# A nanobody against a GyrI-like protein from Weissella

The binder covered a patch of β-strands and the neighboring loops and helices on its target, a GyrI-like small molecule binding domain-containing protein from Weissella. This surface mixed aromatic and aliphatic side chains with charged ones. The binder was a 125-residue nanobody (VHH).

Target sequence, possibly a single domain of the protein: MKFDIKKTAEFKATRTPKIIERPRRRVLCIDGFGDPNNDHFEEYVKAMYACAYGIKMGYKKMQADSIEGDKRDFVVPPLQGYWSISEAAQKAGTWTKDDFVFRLEIVIPDFVSSDYIQRKIDETVISKPDILRIKDVYVGDIEAVTSCHILHVGPYDTEPESFKVMNDYLIAQGYDRTSKNHREIYLGDVRKAKPENLKTILEVTVQEKMVTGS

Starting nanobody: QVQLVESGGGVVQTGDSLMLSCTVSGHTSSIFGAGWFRQTPRKQREFVAAIQWIDGLTIYGNSVKGRFTVSRDNAKNMVYLRMNSLKPEDTAVYFCAVTSKVFLLQGREEDFAYWGQGTQVTVSS

The two are predicted to dock like this:
Amino acid sequence: MKFDIKKTAEFKATRTPKIIERPRRRVLCIDGFGDPNNDHFEEYVKAMYACAYGIKMGYKKMQADSIEGDKRDFVVPPLQGYWSISEAAQKAGTWTKDDFVFRLEIVIPDFVSSDYIQRKIDETVISKPDILRIKDVYVGDIEAVTSCHILHVGPYDTEPESFKVMNDYLIAQGYDRTSKNHREIYLGDVRKAKPENLKTILEVTVQEKMVTGS
Amino acid sequence: QVQLVESGGGVVQTGDSLMLSCTVSGHTSSIFGAGWFRQTPRKQREFVAAIQWIDGLTIYGNSVKGRFTVSRDNAKNMVYLRMNSLKPEDTAVYFCAVTSKVFLLQGREEDFAYWGQGTQVTVSS
Repeated sequence: MKFDIKKTAEFKATRTPKIIERPRRRVLCIDGFGDPNNDHFEEYVKAMYACAYGIKMGYKKMQADSIEGDKRDFVVPPLQGYWSISEAAQKAGTWTKDDFVFRLEIVIPDFVSSDYIQRKIDETVISKPDILRIKDVYVGDIEAVTSCHILHVGPYDTEPESFKVMNDYLIAQGYDRTSKNHREIYLGDVRKAKPENLKTILEVTVQEKMVTGS
Repeated sequence: QVQLVESGGGVVQTGDSLMLSCTVSGHTSSIFGAGWFRQTPRKQREFVAAIQWIDGLTIYGNSVKGRFTVSRDNAKNMVYLRMNSLKPEDTAVYFCAVTSKVFLLQGREEDFAYWGQGTQVTVSS
């Protein structure tokens, strides 16, 4: 049995916005800052995939060596990023892409223990010391939330169009965003796709509007 | 400045549960996360758990995974540490700390800007 998280609701966004219940997820993480268009961004991505495939391949080998019939396997999920701006930029009230802060994430299935994940991270740090950011990878759990998501097709710079569609939908449904931050899930092979063919799931956390006057 | 006050420490028996609380007050608008650390007389301060305000991300020290839970109540500016299945090895002074970094909750002591005075937890055999 091969677990593929892309078959879950949070990965099945369409161009029509939808409110979903995104469950608690175990995530492989790396924190970073700055303009994602700079060459340094790739070092975060390299570190994440080095650890993710180390975890995946080691888990597959462990299951193949098992006598038991519980031979679980999984597909490495799409990369995702949780985006904000620096505290300084928030206080200043103005920002550029250099003020971005982010956490890159790869969801790891719940049946893969945090202890196993940490051991594979530690092993990868030893085996691939030439990867600049490899020591910065960690594992954590993000909480379950009510979210709204939409599929964005096209260049990243046109994402405001999709956010407008999502915002109009939220107003109509009686929901507010709970923050200005957002998560992006990068579908397909972003290195090969032309900008107009890029597919990105945009997700924001939401809550029902309070029915109160001011 | 930011002030932190821990409470809920005490003497308990092996196997018991205990909940620590941390009240965060002062200029809290630039606080983005909280953590718990502990110290015994013979050891360096040890990371216990942390929670990020922005999306509730939690991380745990290896010695407490599966036994301890960190949580928050943003409306009350409170941070909690629920400790289950306590062992004599958990005996320590427990410190609450907060960070002004939007991300970076890898349990590194240097990332936490403000610290409480600590509360003693003693676990008897």

Residues are numbered sequentially along each chain, without an antibody numbering scheme. All structures and binding effects described here were computed, and none was measured.

In the starting model, the nanobody's CDR2 lay against target Y82, R103, R183 and the strand from Y138 to I142. CDR3 covered target D31 and V101 to R103, while CDR1 reached E87 on a helix. At each step, a script mutated the parent sequence, meaning the best design so far, and the variant was compared with that parent.

Step 1. L57A in CDR2 and F103H in CDR3 were together predicted to weaken binding. In the parent, binder L57 rested on target R103 and I142, and binder F103 lay among target D31, Y82, V101, F102 and R103. The variant could not be placed reliably on the target. Alanine is much shorter than leucine and histidine more polar than phenylalanine, so either could have cost nonpolar contact. The parent was kept.

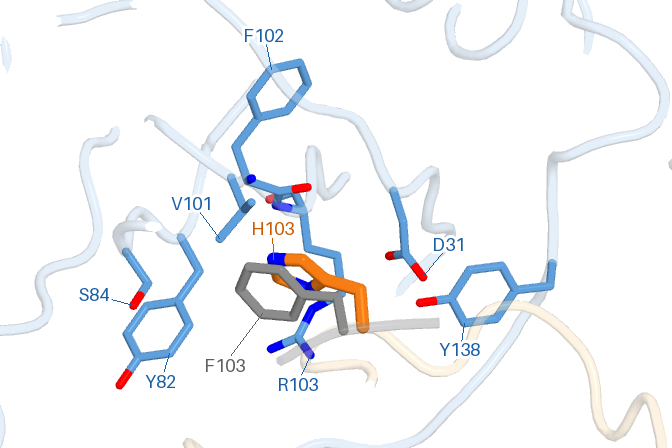
Binder F103H overlaid on the parent's pose near target D31, Y82, V101 and R103, with the old side chain gray, the new one orange and target residues blue. These views use one predicted model apiece and draw its polar contacts as dashes; the text follows the consensus of the predictions, so the two can differ.

Step 2. With G56R in CDR2 and F103Y in CDR3, predicted affinity fell. Binder G56 had only grazed target D141 and E143. An arginine might in principle pair with those acids, but it also adds bulk and restricts the backbone where glycine was flexible. No dependable pose emerged to show what either new residue did, and the pair was dropped.

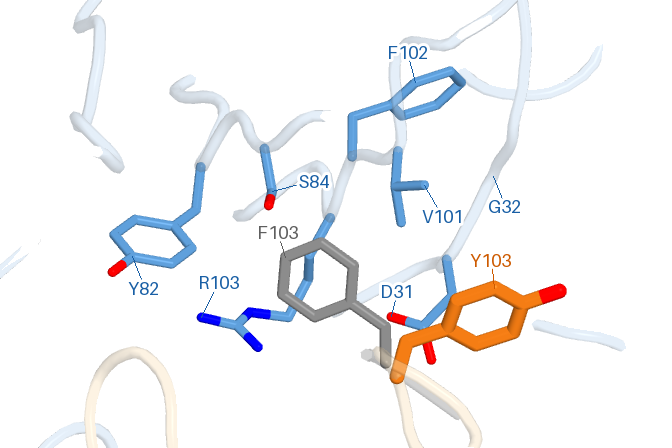
Binder F103Y near target D31, Y82, V101, F102 and R103.

Step 3. F103Y alone was disfavored by the calculation. The binding mode was again uncertain, so this mutation was enough to do harm without G56R. Tyrosine differs from phenylalanine only by a hydroxyl, which suggests that the site around target Y82, V101 and R103 lacked either room or a hydrogen-bond partner for it. The binder retained F103.

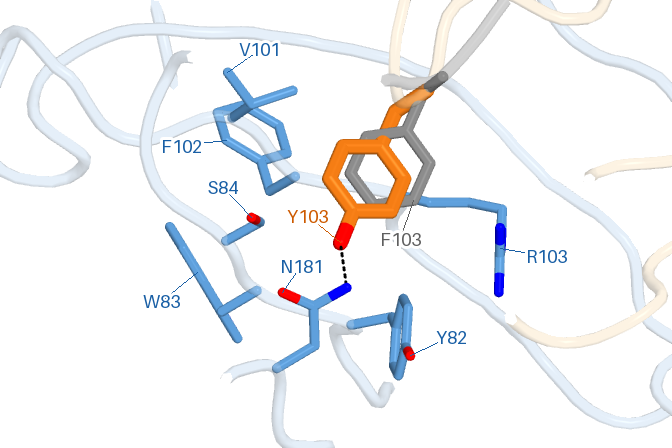
Binder F103Y among target Y82, S84, V101, F102 and R103.

Step 4. V102Q and Q106K, both in CDR3, were predicted to strengthen binding. Binder V102 had simply leaned on target V101. The longer, polar glutamine hydrogen-bonded to target S84 and the backbone of I85 and E87, and lay against S86 and E87. At binder position 106, glutamine had bonded to the backbone of target D136; lysine bonded to the backbone of K135 instead, touched D136 and kept the contact with Y138. Elsewhere, binder L57 gained contact with target G140, while binder I54 lost target N181. The new hydrogen bonds were a plausible source of the gain, although this step could not separate the mutations. Both entered the parent sequence.

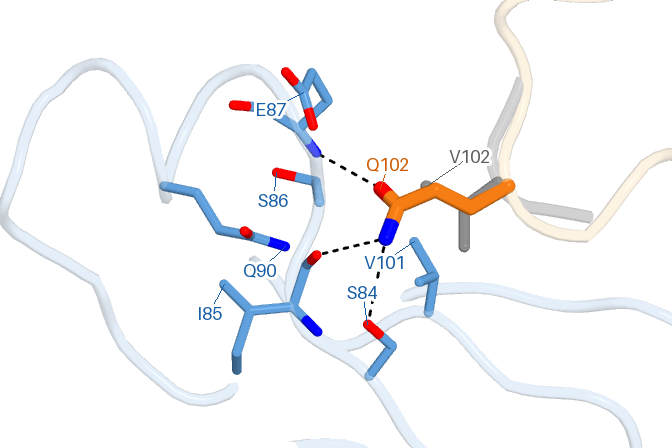
Binder V102Q beside target S84, I85, S86 and E87.

Step 5. The CDR2 mutations Q52W and D55F made the nanobody far less likely to bind, by the model. Binder Q52 had hydrogen-bonded to target R103. Binder D55 had formed salt bridges with target R103 and R183, rested on Y82 and made a backbone hydrogen bond with E143. Large aromatic side chains cannot supply that charge pairing, which may be why no convincing complex was found. Neither mutation was kept.

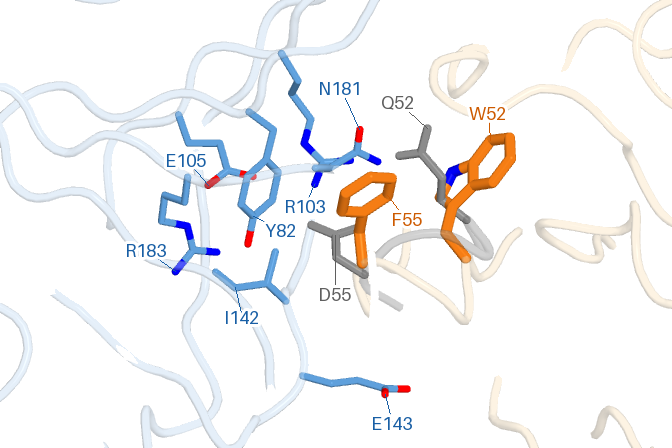
Binder Q52W and D55F near target Y82, R103, E105 and R183.

Step 6. Predicted affinity decreased sharply with L57E in CDR2. The leucine had covered target R103, G140 and I142, whereas the glutamate variant had no well-defined pose. A nearby arginine might seem to invite an acid, but target R103 was already paired with binder D55. Burying another charge against G140 and I142 was probably costly. Leucine stayed.

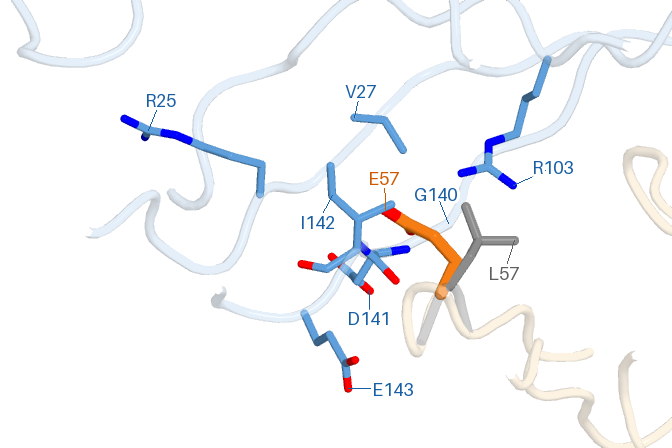
Binder L57E overlaid on the parent's pose near target R103, G140 and I142.

Step 7. Q102V, a return to the starting residue in CDR3, was predicted to weaken binding. Valine went back to touching target V101, and the hydrogen bonds to S84 and the backbone of I85 and E87 disappeared. Because binder K106 remained, this comparison showed that the glutamine made its own contribution, most likely by reaching polar groups that valine could not engage. The parent kept Q102.

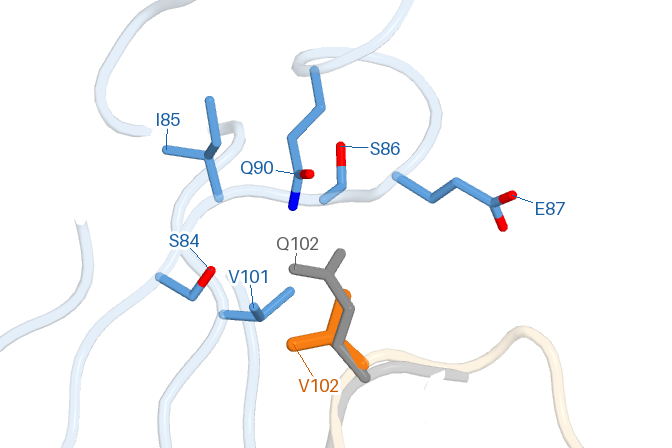
Binder Q102V beside target S84, I85, E87 and V101.

Step 8. D55R in CDR2 with L105K in CDR3 was strongly disfavored by the calculation. The first mutation put a positive charge where aspartate had paired with target R103 and R183. The second replaced a leucine that only brushed target D31 and Y138. Charge repulsion was the more obvious suspect, but the mutations came together and the model offered no trustworthy pose. Both were discarded.

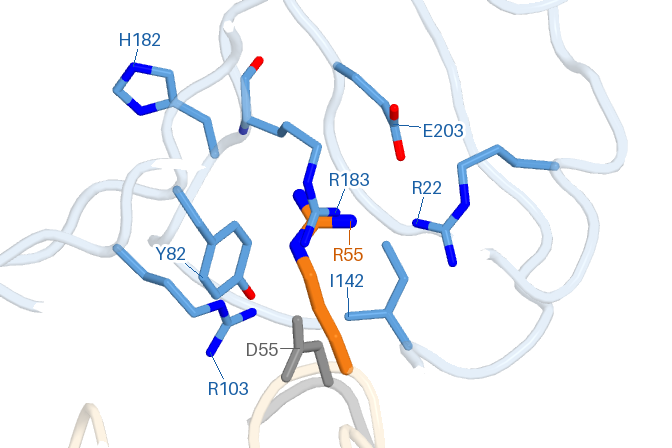
Binder D55R overlaid on the parent's pose near target Y82, R103 and R183.

Step 9. F103P and L105H in CDR3 brought a steep fall in predicted affinity. Binder F103, which in this parent also touched target S84, had been closely surrounded, while binder L105 was peripheral. Proline removes the aromatic ring and constrains the backbone, so it may have both emptied the site and reshaped the loop. With the complex unresolved, the histidine's part was unknown. The parent was unchanged.

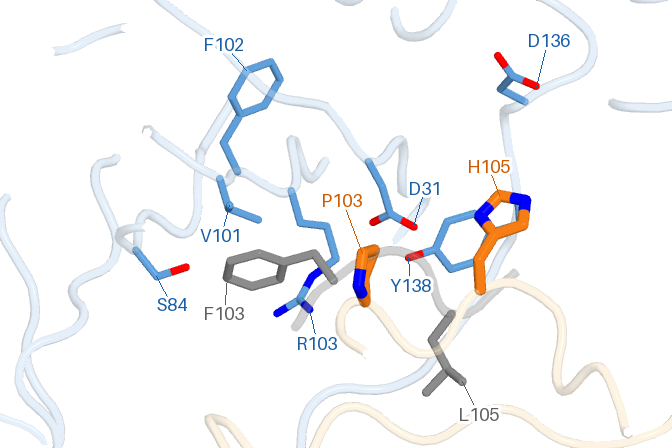
Binder F103P and L105H near target D31, V101, R103 and Y138.

Step 10. I54V in CDR2 and F103D in CDR3 were predicted to weaken binding greatly. Binder I54 had rested on target Y82, and valine shortened it by one carbon. F103D was the more drastic change, replacing a nonpolar ring with a small acid near target V101 and the acidic D31. That mismatch could explain the lack of a reliable pose, though neither mutation was isolated here. The variant was set aside.

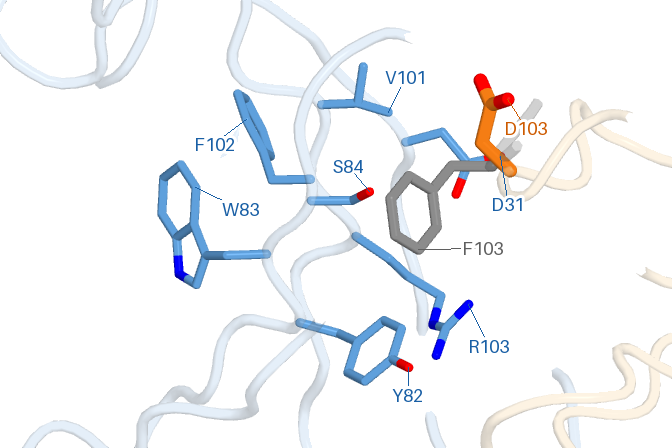
Binder F103D near target D31, Y82, V101 and R103.

Step 11. With D55R alone, the nanobody was much less likely to bind, by the model. It again had no settled position on the target, so the charge reversal was damaging even without L105K. Target E105, which sat close to the original aspartate, apparently could not compensate for placing an arginine beside R103 and R183. Binder D55 was retained.

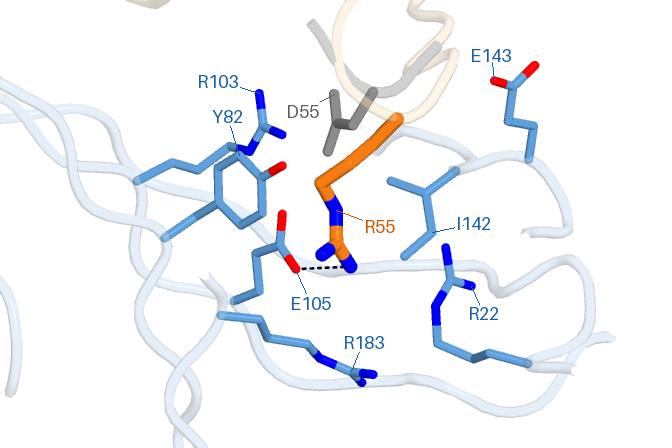
Binder D55R near target R103, E105 and R183.

Step 12. K106L in CDR3 caused a large decrease in predicted affinity. Leucine still lay on target Y138, but lost the hydrogen bond to the K135 backbone and the contact with D136. Binder F32 also lost target E87, and binder Q102 lost its bond to the I85 backbone and its contact with S86. A new contact between binder N62 and target Q118 did not make up for this. The polar tip of the lysine may have helped hold CDR3 in position, and it stayed in the parent.

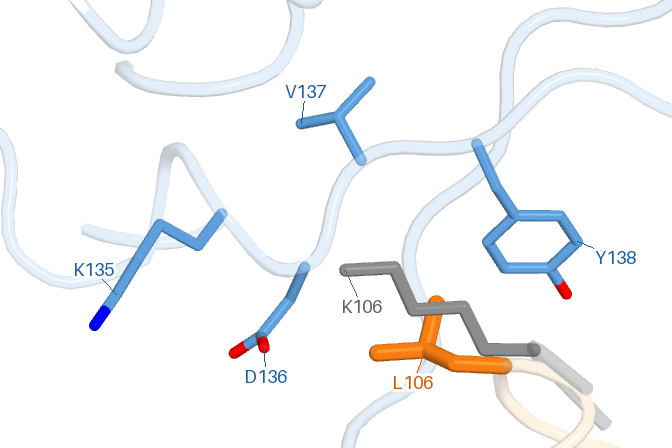
Binder K106L beside target K135, D136 and Y138.

Step 13. The calculation disfavored S30N in CDR1 combined with L105Y in CDR3. Binder S30 had lightly touched target E87 and K91, and asparagine only skimmed K91. Tyrosine made firmer contact with target D31 than leucine had. However, binder K106 lost its contact with target Y138, and framework R72 lost its salt bridge to target E143. Those losses may have outweighed the local gain, and neither mutation was carried forward.

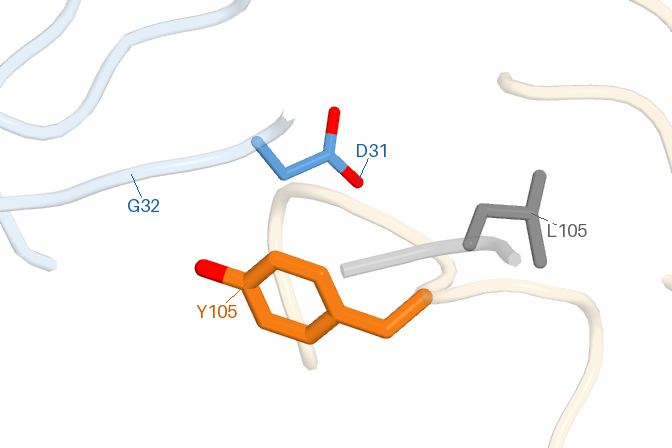
Binder L105Y beside target D31 and G32.

Step 14. Predicted affinity fell a long way with I54Y and D55L in CDR2. Tyrosine added bulk where isoleucine had met target Y82. Leucine is roughly the shape of aspartate but has no charge to offer target R103 and R183. The model could not position the variant with confidence, and the tyrosine's own effect remained unclear. The parent stood.

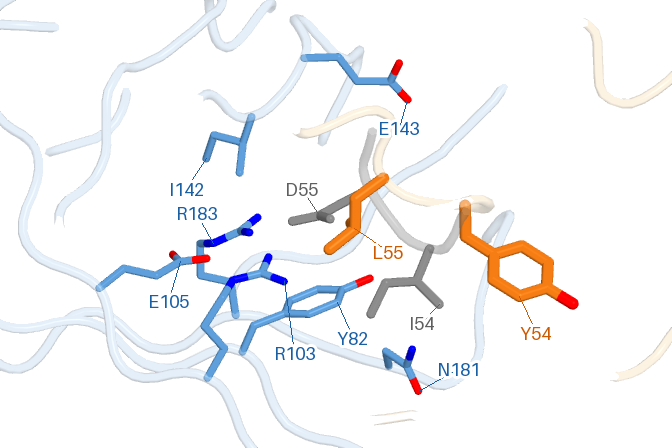
Binder I54Y and D55L overlaid on the parent's pose near target Y82, R103 and R183.

Step 15. D55M by itself was predicted to weaken binding substantially. Methionine is flexible and neutral, and it would avoid the like-charge approach to target E105, yet it gave no credible pose. Together with D55R, this suggested that the salt bridges to target R103 and R183 mattered more than any repulsion from E105. The aspartate remained.

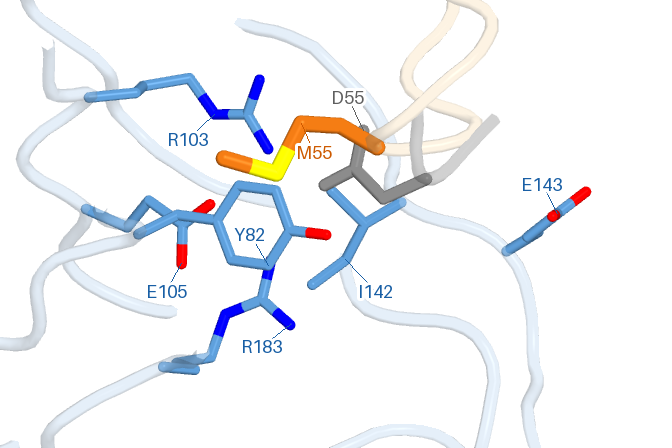
Binder D55M near target Y82, R103, E105 and R183.

Step 16. With F32Y in CDR1 and S100K in CDR3, predicted affinity rose. Binder F32 had lain against target E87, and tyrosine kept that contact while adding a hydrogen bond, as suits a hydroxyl beside a glutamate. Neither serine nor lysine at binder position 100 made lasting contact with the target. The tyrosine therefore offered the more visible explanation, but an indirect effect of the lysine could not be excluded. Both joined the parent sequence.

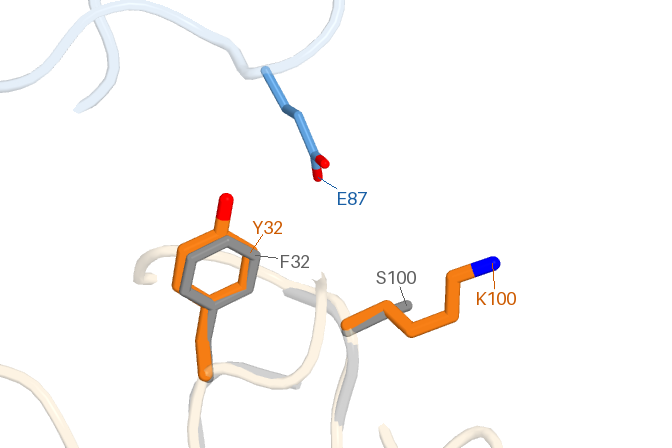
Binder F32Y and S100K, shown with target E87.

Step 17. I54V alone, in CDR2, was favored by the calculation. In this parent, isoleucine touched target Y82 and S179, and valine kept only Y82. These contacts did not explain the gain. The result did point to F103D as the likely problem in step 10, although the parent had changed since then. Valine was adopted.

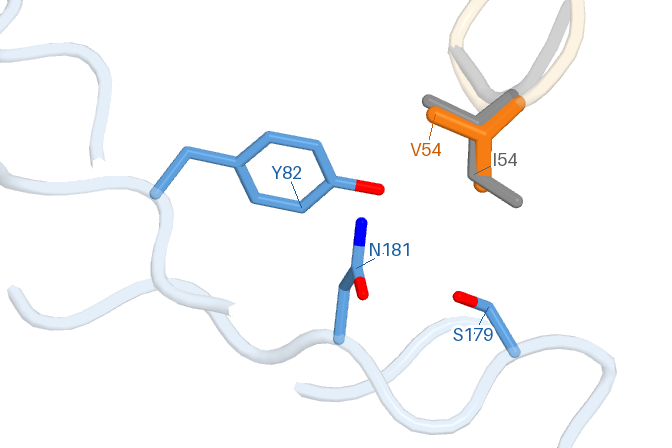
Binder I54V near target Y82, S179 and N181.

The best design overall carried F32Y, I54V, S100K, V102Q and Q106K. It had a confidently modelled interface and was predicted to bind far more strongly than the starting nanobody.

Final nanobody: QVQLVESGGGVVQTGDSLMLSCTVSGHTSSIYGAGWFRQTPRKQREFVAAIQWVDGLTIYGNSVKGRFTVSRDNAKNMVYLRMNSLKPEDTAVYFCAVTKKQFLLKGREEDFAYWGQGTQVTVSS

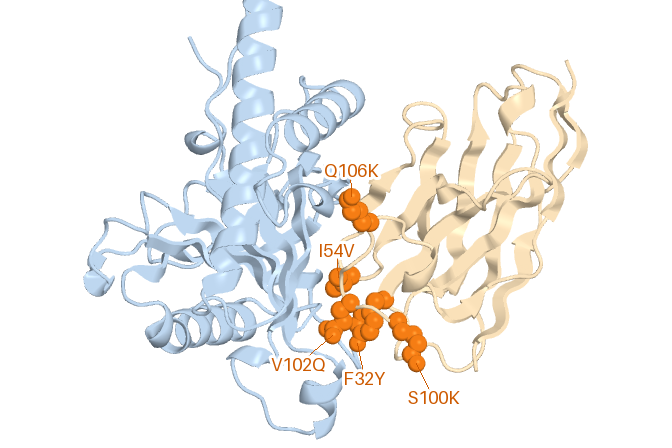
The final complex, with the target pale blue, the binder pale orange and side chains that differ from the start shown as orange spheres.

At the center of this surface, the predictions favored an acid and nonpolar side chains on the binder. They favored aspartate at position 55, facing target R103 and R183, and phenylalanine at 103, among target Y82, V101 and R103. Leucine suited position 57, over target G140 and I142, and the smaller valine was preferred to isoleucine at 54, against target Y82. The final model also retained a backbone hydrogen bond from binder T58 to target D141 and the salt bridge from framework R72 to target E143.

Around that center, the predictions favored side chains able to hydrogen-bond: glutamine at binder position 102 for target S84 to E87, and lysine at 106 for the target K135 backbone. Tyrosine at 32, bonded to target E87, was also favored, though it was tested only alongside S100K. The changes to avoid, by the model, were neutralizing or reversing the charge at binder position 55, putting an acid at 57, replacing F103 even with tyrosine, and using nonpolar side chains at 102 or 106.